Biochemist: How does a small helical protein grip a surface that mixes positive charges, exposed strand backbone and a greasy loop? That is the problem posed by this site on prophage pi1 protein 39 from Leuconostoc.

The target is: MNDKYKPTDFNKRAVFGAFEIIEDDIGNQKQGDFKGEFTRHYKTTKRTFEQEYSVQATKYEDTTTIVVRHGKPISDQWIVKLADGNFYEIVTISPDDSNNVITYDFVTIKRKKD

The starting minibinder, 73 residues long, is: MTPKEKAIKIAYKIADEYIKMAESMSKEARDDALDIAVFALAFLAEEYIKRYGYDEEVVKVIKEMMEKVDANQ

Structural biologist: Every structure and binding effect here is a computational prediction, not a measurement. At the start, binder helix 2 sets D35 against target R40, H41 and R69, and F39 against target P7, F10, R69 and I102. Helix 3 reaches target V101 and R69. Each candidate mutates the incumbent, the best binder so far, and is compared with it.

Biochemist: Does M to I at position 66, with D to H at position 70, cost us any binding?

Structural biologist: Yes, predicted binding falls. In helix 3, M66 rests on target V101 and D70 forms a salt bridge with target R69. The candidate has no reliable placement, so the lost charge is only a suspect.

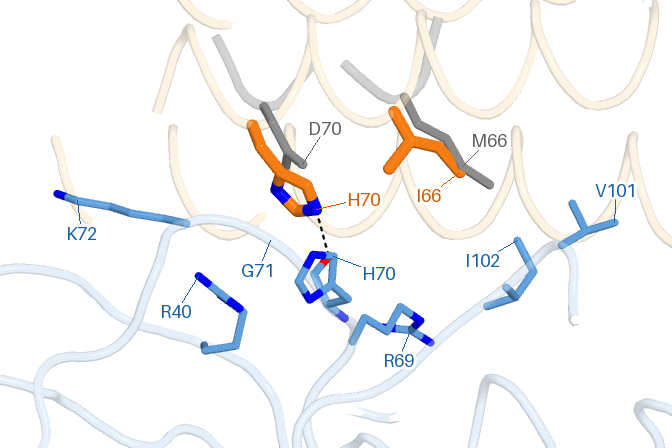
D to H at position 70 and M to I at position 66, with old side chains gray, new ones orange, and target residues including R69 and V101 blue. Throughout, dashed lines are the polar contacts of just the one model drawn; the discussion ignores those that don't recur across predictions.

Biochemist: What's the likely effect of E to I at position 46 and D to L at position 70?

Structural biologist: A predicted loss. Binder E46 only grazes target I102, while leucine at 70 cannot pair with target R69 as aspartate does. The binding geometry becomes uncertain, and neither mutation can be blamed alone.

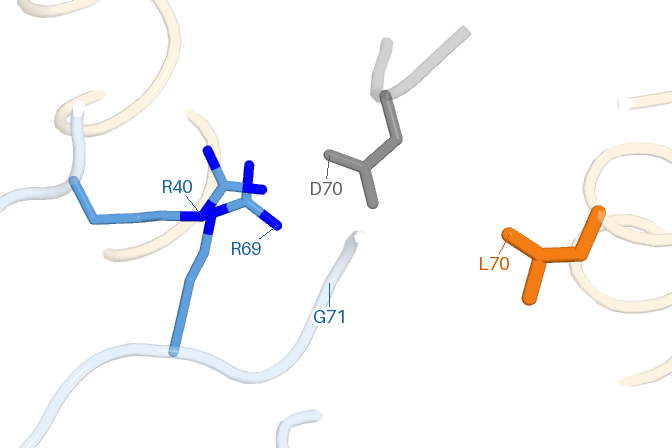
D to L at position 70, overlaid on the incumbent's pose near target R40, R69 and G71.

Biochemist: Do D to S at position 31 and D to M at position 35 bring stronger predicted binding?

Structural biologist: No, modelled binding weakens. These helix 2 aspartates hydrogen-bond to the backbone of target T39 and H41, respectively, and D35 pairs with target R69. Methionine seems ill suited to that polar job, though the new contacts are unresolved.

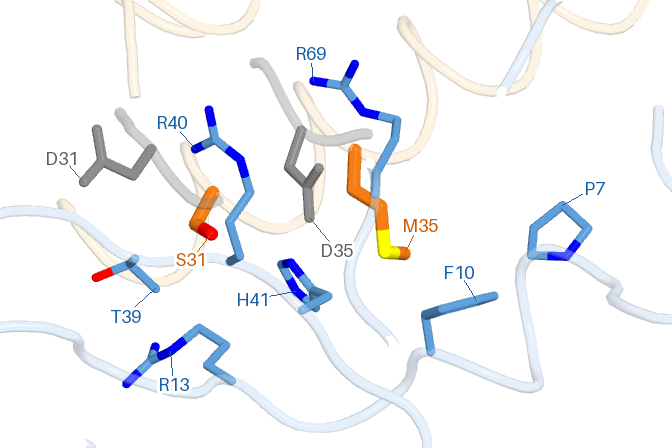
D to M at position 35 and D to S at position 31, near target T39, H41 and R69.

Biochemist: Is there a cost to K to A at position 27 plus A to R at position 45?

Structural biologist: Yes, a loss is predicted. Binder K27 hydrogen-bonds to target E37's backbone, and A45 touches target V101. Removing the donor or putting charge against that greasy loop might hurt, but no trustworthy complex emerges.

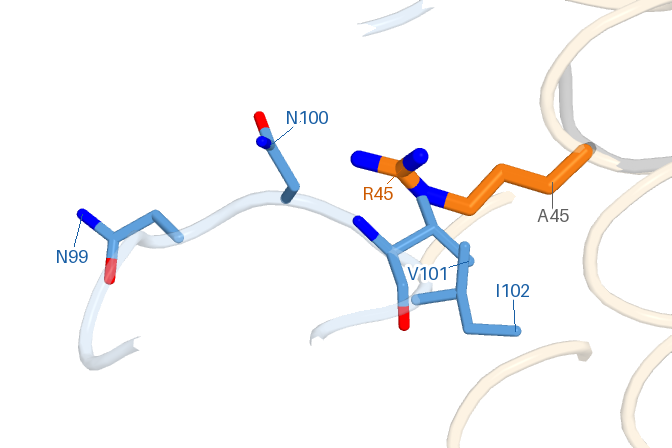
A to R at position 45, overlaid on the incumbent's pose near target V101 and I102.

Biochemist: What should we expect from D to E at position 35 and A to V at position 45?

Structural biologist: A large predicted gain, and both mutations carry forward. The longer E35 forms salt bridges with target R40 as well as R69, keeping the bond to H41's backbone. V45 covers target I102 in addition to V101, and binder E46 and I49 join it on that loop. Better reach and fuller packing may both contribute.

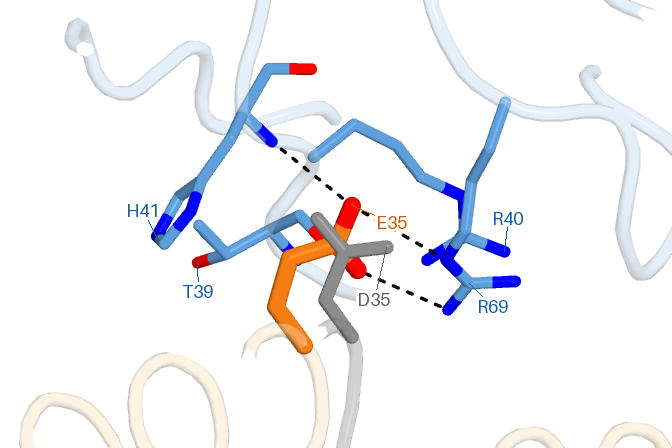
D to E at position 35, near target R40, H41 and R69.

Biochemist: Does E to H at position 35 improve on this new incumbent?

Structural biologist: No, computed binding drops sharply. H35 gives up the bridges to target R40 and R69, instead bonding to P7's backbone and lying against F10 and H41 as the binder shifts. These contacts apparently cannot replace the carboxylate's.

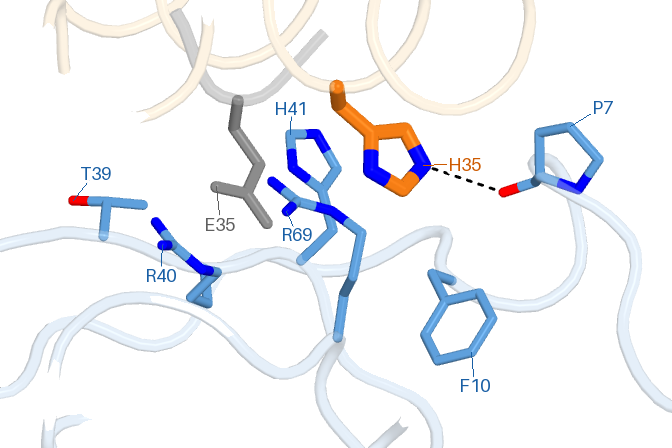
E to H at position 35, near target P7, F10, R40, H41 and R69.

Biochemist: Do we lose anything with D to G at position 70?

Structural biologist: Yes, a great deal of predicted binding. The incumbent's D70 bridges target R40 and R69 and bonds to K72's backbone. Glycine hardly reaches the target, and binder E35 also loses its bridge to R40, suggesting that the acids work as a network.

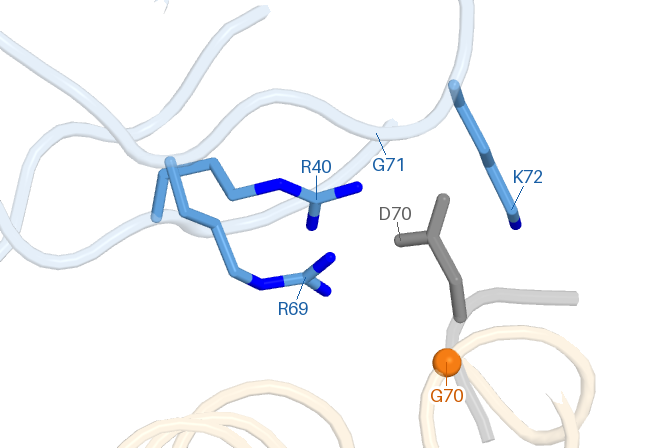
D to G at position 70, near target R40, R69 and K72.

Biochemist: What's the likely effect of E to D at position 46 with Q to I at position 73?

Structural biologist: Binding is predicted to weaken. The shorter D46 mostly loses touch with target I102. At the binder's tail, I73 keeps a main-chain bond to target K72 but lacks the amide that bonds to T39's backbone. Either loss could matter.

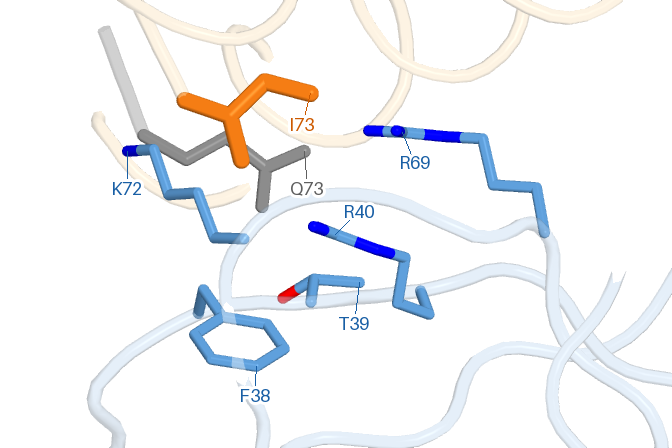
Q to I at position 73, near target F38, T39 and K72.

Biochemist: Does D to R at position 70 strengthen modelled binding?

Structural biologist: No, it is predicted to be far weaker. A positive side chain replaces the acid that pairs with target R40 and R69. Repulsion is plausible, although there is no dependable structure to inspect.

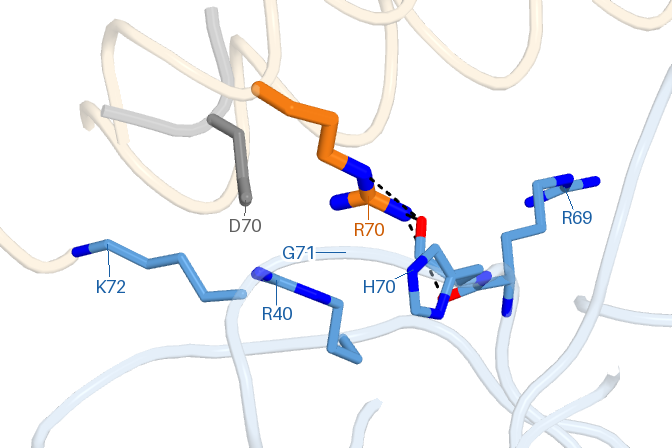
D to R at position 70, near target R40, R69 and K72.

Biochemist: Does D to H at position 31 carry a penalty?

Structural biologist: Yes, modelled binding declines. D31 leans on target T39, whereas histidine finds no lasting partner. Binder D70 also loses its bonds to target R40 and K72, so the disturbance seems to spread.

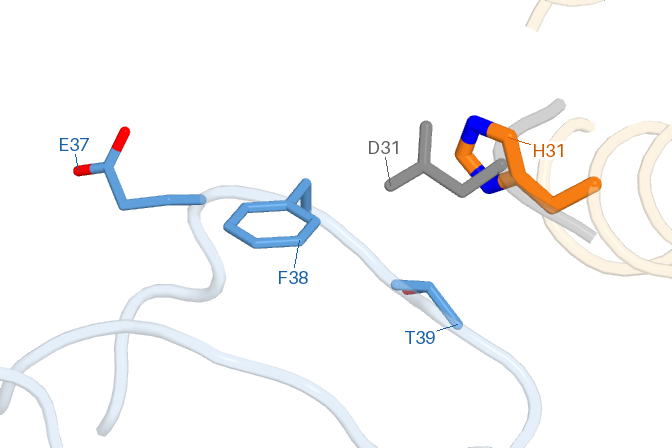
D to H at position 31, near target E37, F38 and T39.

Biochemist: How is F to W at position 39 likely to fare?

Structural biologist: Predicted binding improves, making this the incumbent. By this stage F39, in helix 2, contacts target F10 and R69. Tryptophan keeps those and adds P7 and Y104, so its broader ring probably fills this patch better.

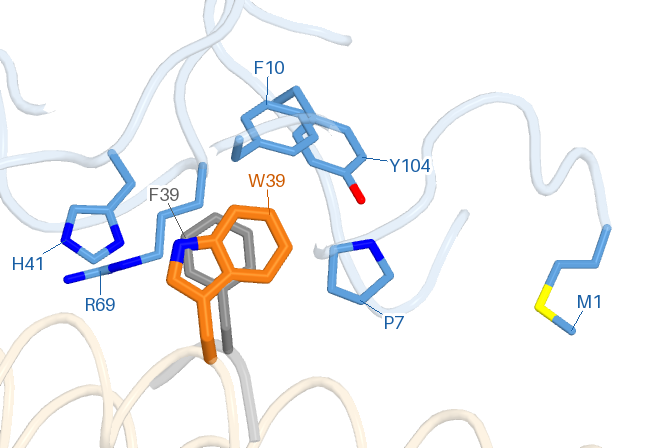
F to W at position 39, near target P7, F10, R69 and Y104.

Biochemist: Do K to R at position 27 and D to T at position 70 give tighter predicted binding?

Structural biologist: No, computed binding is much weaker, with no settled orientation. Arginine could in principle still bond to target E37's backbone, but threonine cannot form salt bridges with target R40 and R69. The earlier single mutations make position 70 the likelier cause.

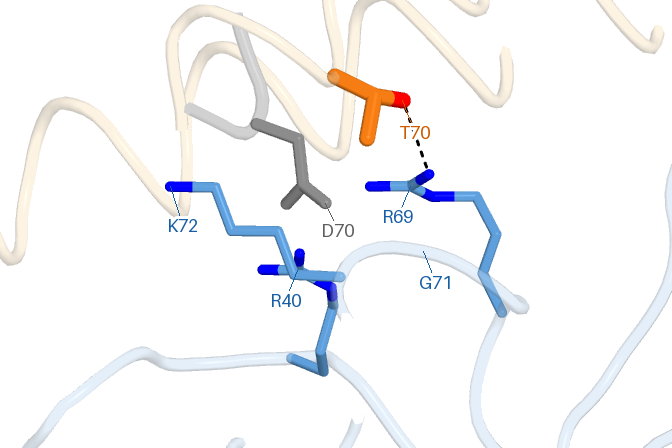
D to T at position 70, near target R40, R69 and K72.

Biochemist: Do E to Q at position 28 and E to Y at position 35 cost us anything?

Structural biologist: Yes, the predicted loss is large. Binder E28 pairs with target R13, and E35 with target R40 and R69. Removing both charges probably spoils the match to this basic surface, though the candidate cannot be placed reliably.

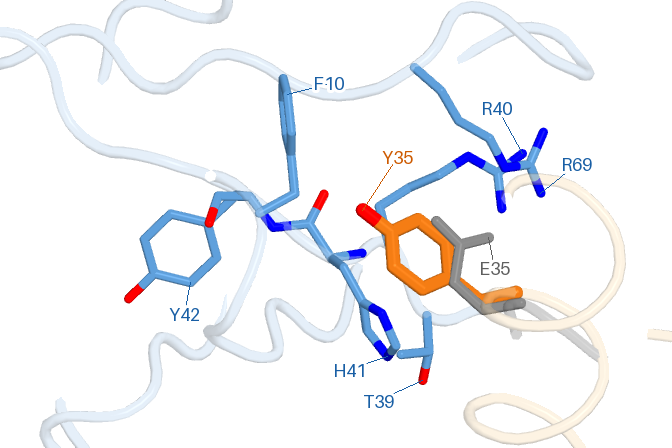
E to Y at position 35, overlaid on the incumbent's pose near target R40, H41 and R69.

Biochemist: What's the likely result of D to S at position 32 and W to V at position 39?

Structural biologist: A loss is expected. S32 keeps a hydrogen bond to target H41 but gives up the bridge to R13. V39 only brushes target R69, leaving P7, F10 and Y104. New contacts from binder I36 and F43 apparently fail to compensate.

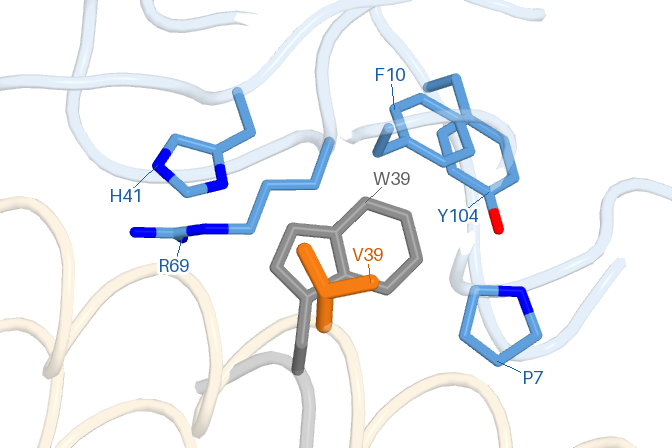
W to V at position 39, near target P7, F10, R69 and Y104.

Biochemist: Does A to W at position 42 beat the incumbent?

Structural biologist: No, predicted binding weakens. Either side chain sits on target I102, but with tryptophan, binder E46, a helical turn away, loses its own contact there. The extra bulk may crowd it out.

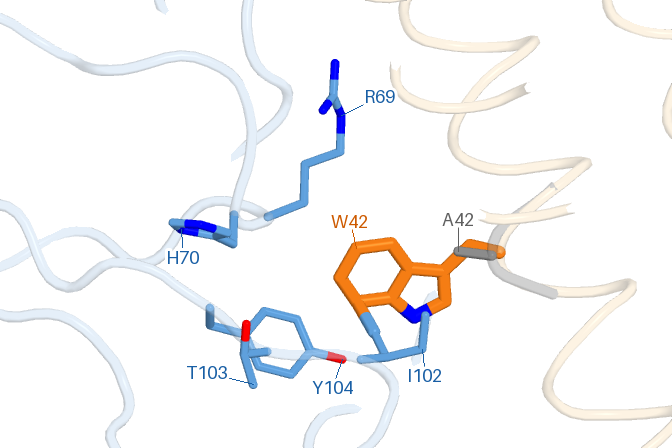
A to W at position 42, near target R69, I102 and Y104.

Biochemist: Is there a price for M to F at position 66 with Q to S at position 73?

Structural biologist: Yes, a steep one in the prediction. F66 still meets target I102, but S73 loses glutamine's contacts with target F38 and T39. Binder E35 also releases target H41's backbone, and binder I49 and Y54 leave target V101. The mutations' shares cannot be separated.

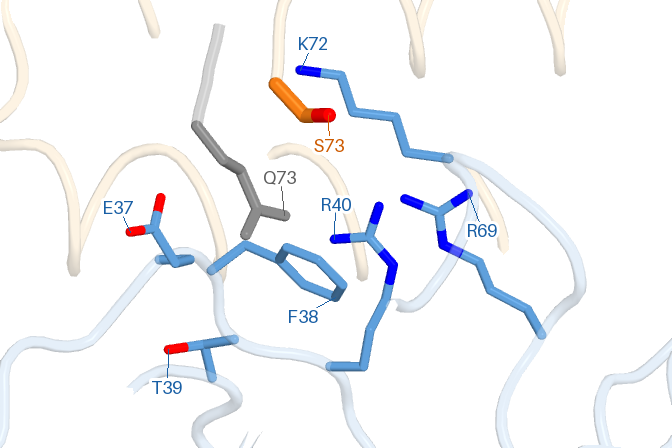
Q to S at position 73, near target F38, T39 and K72.

Biochemist: What do you expect from S to N at position 24 and V to A at position 38?

Structural biologist: A predicted gain, so both enter the incumbent. Position 24, in helix 1, has no persistent target contact either way, and A38 touches target R69 as valine does. Binder K63 regains packing against target V101 while E35 loses packing against R69. These contacts don't clearly explain the gain.

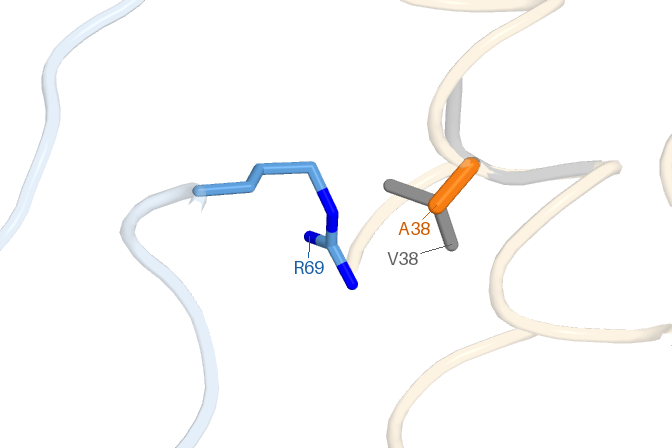
V to A at position 38, beside target R69.

Biochemist: Do D to Y at position 31 and K to W at position 63 bring stronger predicted binding?

Structural biologist: No, modelled binding falls. Y31 engages target E37 and F38, which aspartate only skims, and W63 preserves lysine's contacts with target V101. However, binder K27 loses its bond to E37's backbone as tyrosine makes one, perhaps a poor trade.

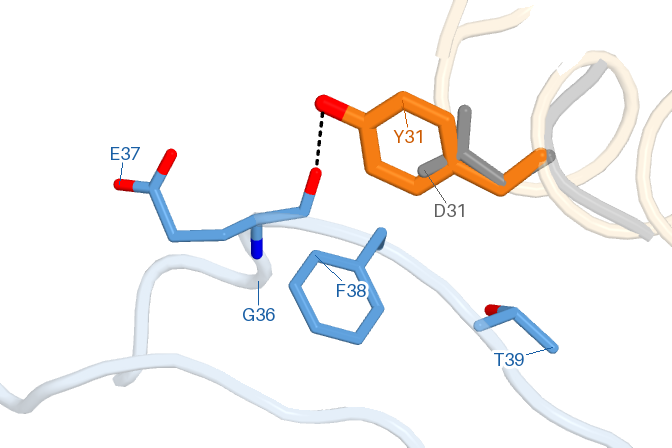
D to Y at position 31, near target E37, F38 and T39.

Biochemist: Do we sacrifice anything with E to T at position 35 and W to F at position 39?

Structural biologist: Yes, predicted binding falls heavily, leaving no credible arrangement. Threonine lacks the charge and reach that E35 offers target R40 and R69, and phenylalanine has less surface for target F10 and Y104. An earlier incumbent accommodates F39, so I suspect position 35 more.

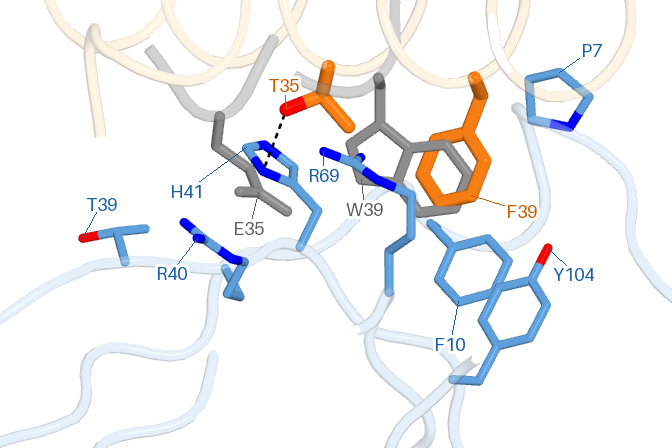
W to F at position 39 and E to T at position 35, near target F10, R40, R69 and Y104.

Biochemist: Which design comes out best overall?

Structural biologist: The one carrying N24, E35, A38, W39 and V45. Its interface is confidently modelled, and its predicted binding is far better than the starting design's.

Its sequence is: MTPKEKAIKIAYKIADEYIKMAENMSKEARDDALEIAAWALAFLVEEYIKRYGYDEEVVKVIKEMMEKVDANQ

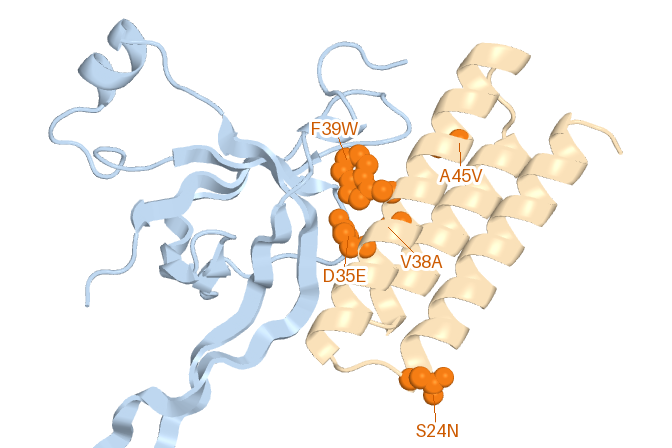
The whole final complex, with the target pale blue, the binder pale orange and side chains that differ from the start as orange spheres.

Biochemist: So what does this target want from a binder?

Structural biologist: Above all, the predictions favor carboxylates facing target R40 and R69: glutamate at binder position 35 and aspartate at 70. Every candidate that removes either charge fares worse. They also favor a broad aromatic at 39, against target F10, R69 and Y104.

On the target's V101 and I102 loop, the favored design has compact nonpolar residues at 42 and 45, supported by E46, I49 and M66. Around the rim, binder K27 and Q73 hydrogen-bond to the target's strand backbone, while E28 and D32 face target R13, though their individual worth is untested.

The predictions argue against neutral or positive residues at 35 and 70, and against bulky rings at 31 and 42. Added size appears useful where it reaches new target surface while leaving the charged network intact.